# Design review of a minibinder against ribosomal protein L7/L12

The target was the large subunit ribosomal protein L7/L12 from Nannocystis, possibly a single domain of it.

Target sequence: MAVAREDVIAYLGRLGPAELQELILELEDLWGMEPVYAGPVHVTMGAPLYDPNERMGIPEFDVVLLSPGPRRVQVMKTIREAVPLGLAEVMVLVDQTPSVVARGLVQYEAQALRVALEALGAKVEIR

Starting binder sequence: MRRRRRERRERASPPEARVFEMLDALIAEMEATGEPGLEVTTSSGIRFTREDLIDLADLILEDDDMSDEDARFVYAELKSARAALRRRR

In silico complex, binder last:
């Protein structure tokens, strides 16, 4: 029985950055790739051949909520759908603006969250 | 859709059930004032309109994963707002 490529892509698309990195490390071990380089994390010259984040971009962006706008609870909902925060945490963040609601996102994730929040009337900045 | 919400509320944990009861009571009390645009403020300074509280109830109903700790926090905040509303008289 073969696993469909589309199923694999869907699964991979649901992983967060940390989970994806762990999967890449497991695949590297499975494929026996370690003897070729000294180690990826502490080598300043390393990784011109392979960058596990290349498709997804670098997770460097923070989303800052400057104002929740007129639909603050819908803003809370949108944030909770995008970020693993508890309801109490989100309630405080939305009330204590300006606040960082998400850290370490890749650009398309940060843009998507900003667009969703701005659609509700919030003021948002990506940093 | 009403039947689905009722079934979900019937399966709520005890802390969640207390939150729903407090929300229902607070929304009804705010409606009874007849004041358009009324906001209640919790002891932490969080502000809610009646529409915000209705949206919050819907958010909690959609969220199967609210922890007991979150439920207790929300309950305490709503209880403080209800007490503040009653003191306005």
């Amino acid at each position: 029985m073969a696993v469909a490529r589309e199923d694999v892509i869907a699964y991979l698309g649901r992983l967060g950055p940390a989970e994806l990195q762990e999967l890449i490390l497991e695949l590297e071990d499975l494929w026996g790739m370690e003897p070729v380089y000294a180690g990826p994390v502490h080598v300043t010259m390393g990784a011109p051949l392979y960058d596990p984040n290349e498709r997804m971009g670098i997770p460097e962006f923070d989303v800052v909520l400057l104002s929740p706008g007129p639909r603050r609870v819908q803003v809370m909902k949108t944030i909770r759908e995008a970020v693993p925060l508890g309801l109490a945490e989100v309630m405080v963040l939305v009330d204590q603006t300006p606040s960082v609601v998400a850290r370490g996102l890749v650009q398309y994730e940060a843009q998507a969250l900003r667009v969703a929040l701005e659609a509700l009337g919030a003021k948002v900045e990506i940093r | 859709m009403r039947r689905r919400r009722r079934e979900r509320r019937e399966r709520a944990s005890p802390p969640e059930a207390r939150v729903f009861e407090m929300l229902d009571a607070l929304i009804a009390e705010m409606e009874a004032t007849g004041e358009p645009g009324l906001e209640v403020t919790t002891s932490s300074g969080i502000r809610f309109t009646r529409e915000d509280l209705i949206d919050l109830a819907d958010l909690i109903l959609e969220d199967d994963d609210m922890s007991d700790e979150d439920a207790r926090f929300v309950y305490a905040e709503l209880k403080s707002a209800r007490a503040a509303l009653r003191r306005r008289r």

The structures and all effects on binding described here came from computational prediction, and none was measured.

## Helices 3 and 4 and the loop between them

The first mutant carried Asp70Leu in binder helix 4, where the aspartate lay against target Gly86 and Leu87 and hydrogen-bonded to the Leu87 backbone. It was predicted to bind far worse, so the starting design remained the parent. The mutant could not be placed reliably on the target. A leucine side chain cannot form hydrogen bonds, so the change probably removed a polar anchor.

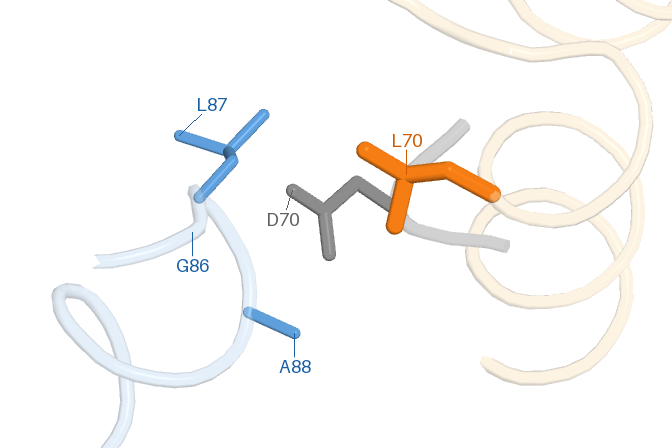
Asp70Leu beside target Gly86, Leu87 and Ala88, with the old side chain in gray, the new one in orange and target residues in blue. These views use one predicted model apiece and draw its polar contacts as dashes; a bond that most other predictions lack is treated as absent in the text.

Leu59Tyr altered a helix 3 leucine that rested on target Lys77 and Leu87. The change was predicted to be neutral and was not kept. Tyrosine held both contacts and added a hydrogen bond to target Arg80, but binder Asp52 lost target Val73, while binder Leu56 and Ile60 lost target Leu87. The gain and the losses may have cancelled.

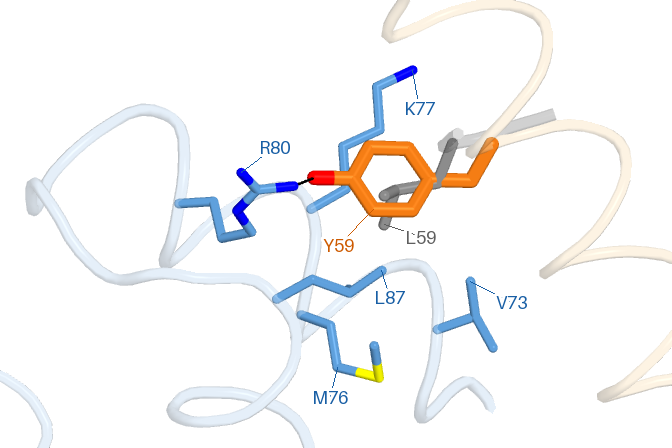
Leu59Tyr with target Val73, Met76, Lys77, Arg80 and Leu87.

In the loop after helix 3, Met66Leu replaced a methionine that only grazed target Leu87. This mutant matched the parent in silico and was set aside. Leucine settled against Leu87, and binder Leu59 reached target Val73, but the extra packing apparently added little.

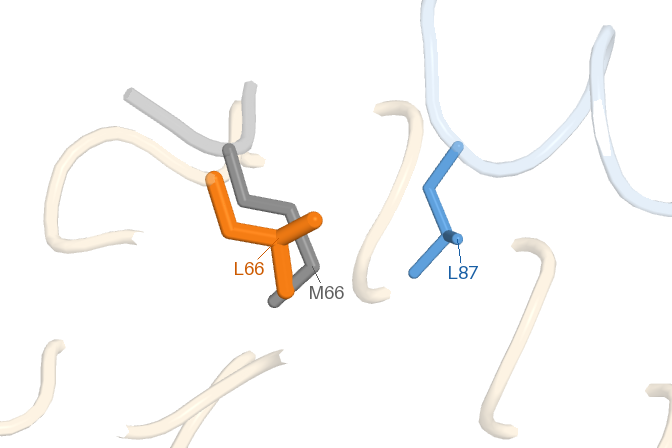
Met66Leu next to target Leu87.

Ile60Pro changed a helix 3 residue that also touched target Leu87. Predicted binding was worse, and the isoleucine stayed. No dependable bound arrangement emerged. Proline lacks the backbone amide hydrogen that a helix uses, so it may have distorted this part of the binding face.

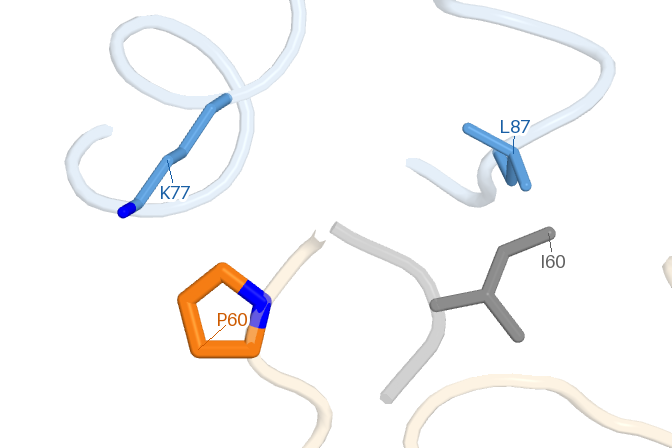
Ile60Pro laid onto the parent's pose, near target Lys77 and Leu87.

Asp58Glu lengthened a helix 3 side chain that had no consistent contact with the target. It made no appreciable difference to predicted binding and was dropped. Glutamate found no steady partner either, as might be expected of a conservative change outside the contact surface.

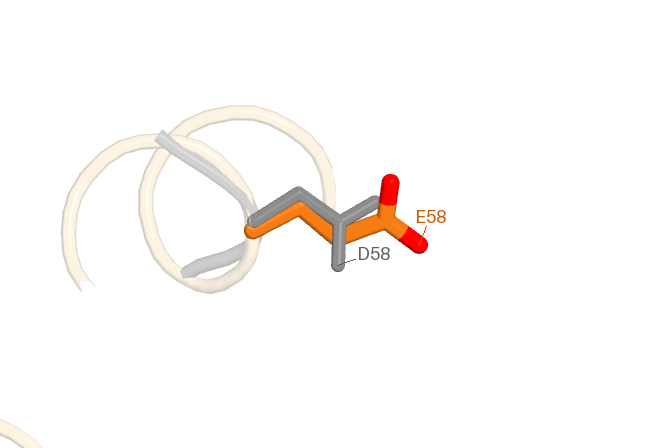
Asp58Glu, with no target residue close enough to be drawn.

The same exchange in the loop, Asp63Glu, involved a salt bridge to target Arg80. It too was predicted to be neutral, leaving the parent unchanged. Glutamate preserved the bridge and binder Asp65 also paired with Arg80, while binder Asp52 lost contact with target Arg72. The loop seemed able to present an acid of either length.

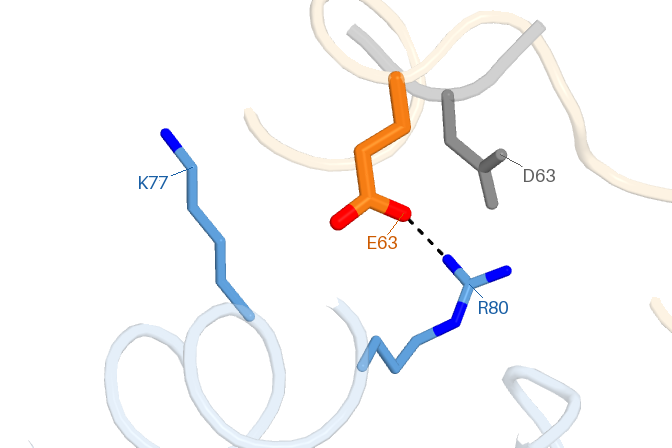
Asp63Glu with target Lys77 and Arg80.

## Strand 2 and the face of helix 3

Ile46Met lay in binder strand 2, where isoleucine sat against target Met91 and Asp95. The mutant outperformed the parent in silico by a wide margin and became the new parent. Methionine retained both contacts and also reached target Val92, although binder Phe48 lost target Met91 and binder Asp70 lost target Gly86. Its longer, unbranched side chain probably fitted this stretch of target helix more closely.

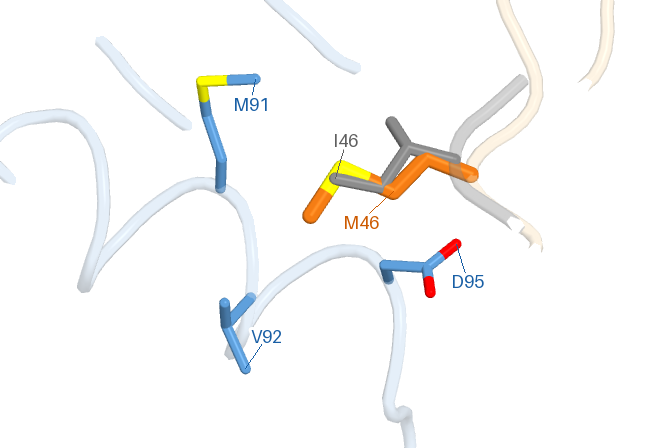
Ile46Met against target Met91, Val92 and Asp95.

On the Met46 parent, Asp55Tyr replaced a helix 3 aspartate that leaned on target Val73. The change was predicted to be strongly deleterious and was discarded. Tyrosine still touched Val73, and binder Phe48 regained target Met91, so the contacts did not explain the result. Losing a negative charge near target Arg71 and Arg72 was one plausible cause.

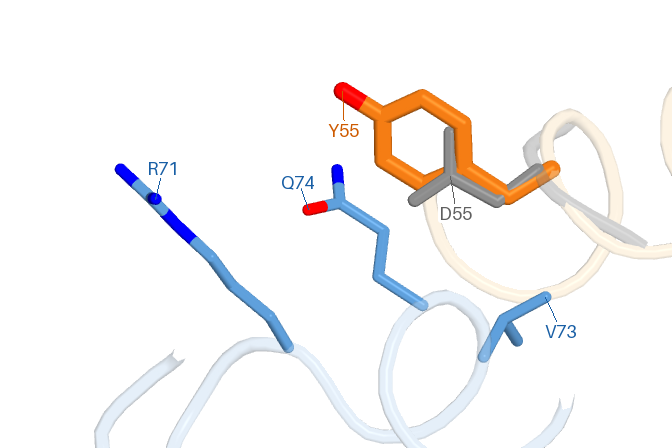
Asp55Tyr with target Arg71, Val73 and Gln74.

Asp55Met put a flexible, uncharged side chain at the same contact with target Val73. This mutant also fell far short in silico, and Asp55 was retained. Methionine touched both Val73 and target Gln74. The similar results for two differently shaped residues suggested that the missing charge mattered more than the packing.

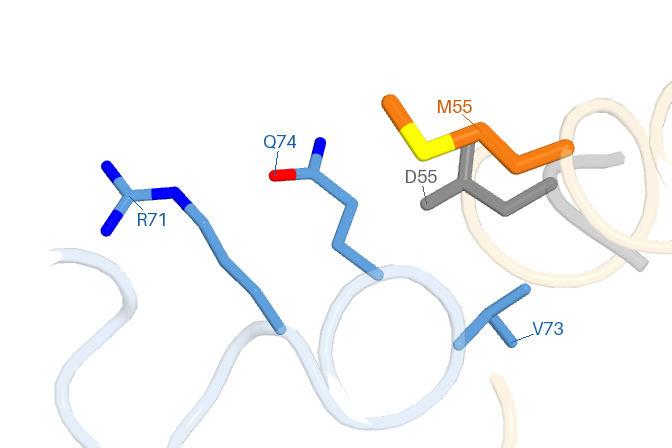
Asp55Met with target Arg71, Val73 and Gln74.

Leu59Tyr was next made on the Met46 parent, in which the leucine contacted target Lys77. This time it was predicted to bind worse, and the parent stood. Tyrosine touched target Lys77 and Leu87 and hydrogen-bonded to target Arg80, but binder Asp52 again came away from target Val73. The larger ring may have shifted helix 3 at a cost that the new bond did not repay.

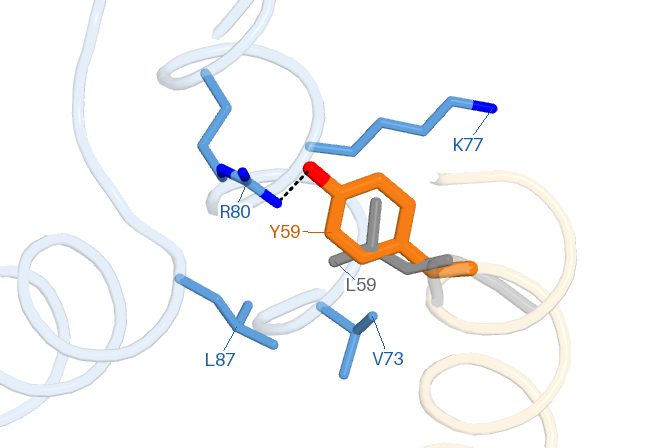
Leu59Tyr with target Val73, Lys77, Arg80 and Leu87.

Arg47Ser shortened a strand 2 arginine that, in this parent, only brushed target Arg72. The predicted effect was neutral, and the change was not carried forward. Serine made a backbone hydrogen bond to Arg72, as arginine had in the starting design. Such a bond needs no particular side chain, and removing a positive charge near Arg72 seemed to matter little.

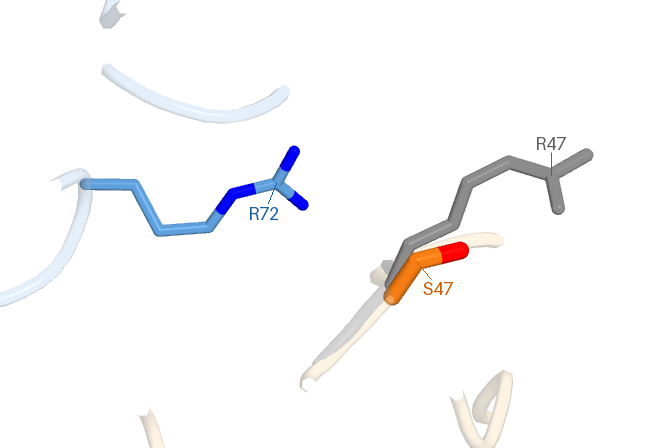
Arg47Ser beside target Arg72.

## Around target Leu87 and the basic residues

Met66Ile returned to the loop methionine and its marginal contact with target Leu87. The change was predicted to be beneficial, and the design with Ile46Met + Met66Ile became the parent. Isoleucine nestled against Leu87, and binder Asp65 gained a backbone hydrogen bond to target Arg80. Leucine had also reached Leu87 without benefit, so isoleucine's branching near the backbone may have helped by steadying the loop. However, the two were tested on different parents.

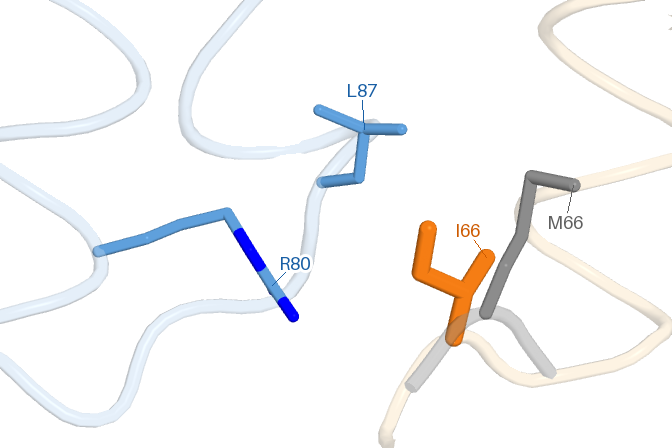
Met66Ile with target Arg80 and Leu87.

Asp55Glu extended the acidic side chain that lay on target Val73. The mutant ran level with its parent in silico and was not adopted. Glutamate formed a salt bridge with target Arg71 and touched target Val73 and Gln74, while binder Ile66 lost target Leu87. Set against tyrosine and methionine, this tolerance supported a preference for negative charge here.

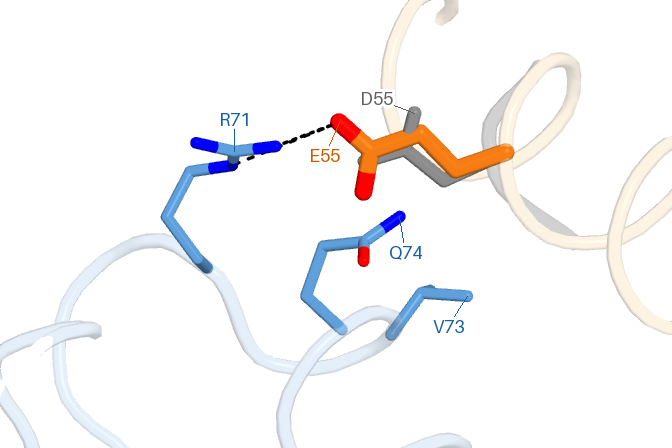
Asp55Glu with target Arg71, Val73 and Gln74.

Leu56Val trimmed the adjacent helix 3 residue, which also met target Val73. Binding was predicted to be much worse, so leucine stayed. Valine kept that contact and binder Asp70 gained packing against target Leu87, but binder Asp52 lost target Arg72 and Val73, and binder Phe73 lost target Met91. Being shorter and less suited to a helix, valine may have altered how both helices sat on the target.

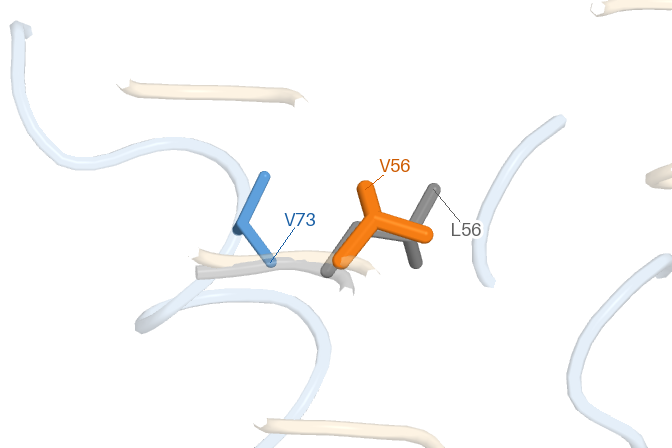
Leu56Val next to target Val73.

Arg47Lys exchanged one basic residue for another at the backbone hydrogen bond to target Arg72. It was predicted to bind about as well as the parent, which was retained. The bond persisted with lysine, again suggesting that the main chain did the work at this position.

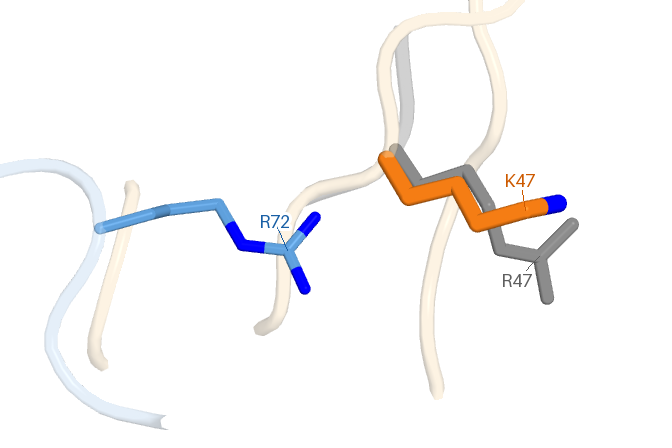
Arg47Lys beside target Arg72.

Leu59Tyr was then applied to the Ile46Met + Met66Ile parent, where leucine touched target Lys77 and Leu87. The mutant underperformed severely in silico and was rejected. Tyrosine contacted target Val73, Lys77, Arg80 and Leu87 and hydrogen-bonded to Arg80, while binder Asp70 gained packing against Leu87. Once more, binder Asp52 lost target Val73. The improved parents may have had less freedom to accommodate the ring, although the contacts did not explain why the penalty grew.

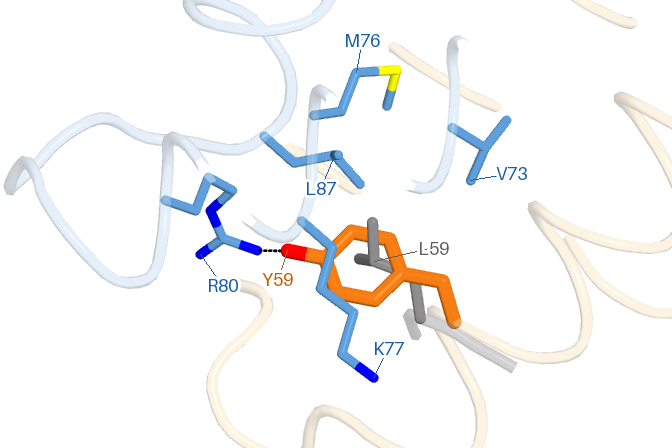
Leu59Tyr among target Val73, Met76, Lys77, Arg80 and Leu87.

Ile60Leu changed a helix 3 residue that by now made only glancing contact with target Leu87. The prediction was neutral, and the parent was kept. Leucine was just as peripheral, though binder Asp70 gained packing against Leu87. This fitted the idea that proline had disturbed the helix, whereas either aliphatic residue could support it.

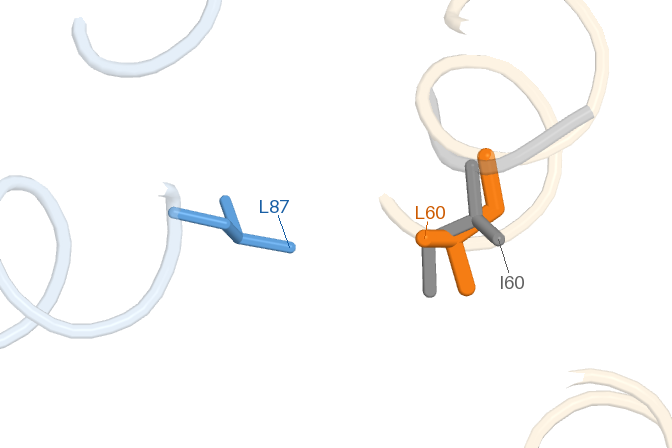
Ile60Leu near target Leu87.

## The interface as a whole

The best design carried Ile46Met + Met66Ile and was predicted to bind far better than the starting design, with a confidently modelled interface.

Final binder sequence: MRRRRRERRERASPPEARVFEMLDALIAEMEATGEPGLEVTTSSGMRFTREDLIDLADLILEDDDISDEDARFVYAELKSARAALRRRR

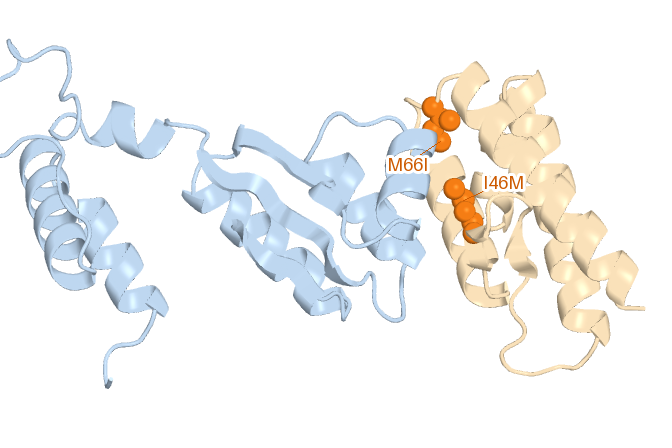
The whole final complex, with the target in pale blue, the binder in pale orange and the Ile46Met and Met66Ile side chains as orange spheres.

The predictions favored a binder that covered the target's hydrophobic residues with well-fitted nonpolar side chains. Methionine at binder position 46, against target Met91, Val92 and Asp95, gave the largest gain, and isoleucine at 66, against target Leu87, added to it. Leucine was preferred at binder positions 56 and 59. Binder Phe73 and Val74 together covered target Leu87, Ala88 and Met91, but were never varied.

The target's basic residues were best met by acids. Binder positions 55, near target Arg71, and 63, paired with target Arg80, each accepted aspartate or glutamate. Binder Glu62 bridged to target Lys77 and binder Asp52 lay against target Arg72 and Val73, though neither was tested. The predictions also favored keeping binder Asp70, with its hydrogen bond to the target Leu87 backbone, while binder position 47 tolerated arginine, lysine or serine.

The binder changes to avoid were hydrophobic replacements for the acids at 55 and 70, proline at 60, valine at 56 and tyrosine at 59. Additional contacts alone were a poor guide, since several mutants touched more of the target at the changed position and were still predicted to bind worse.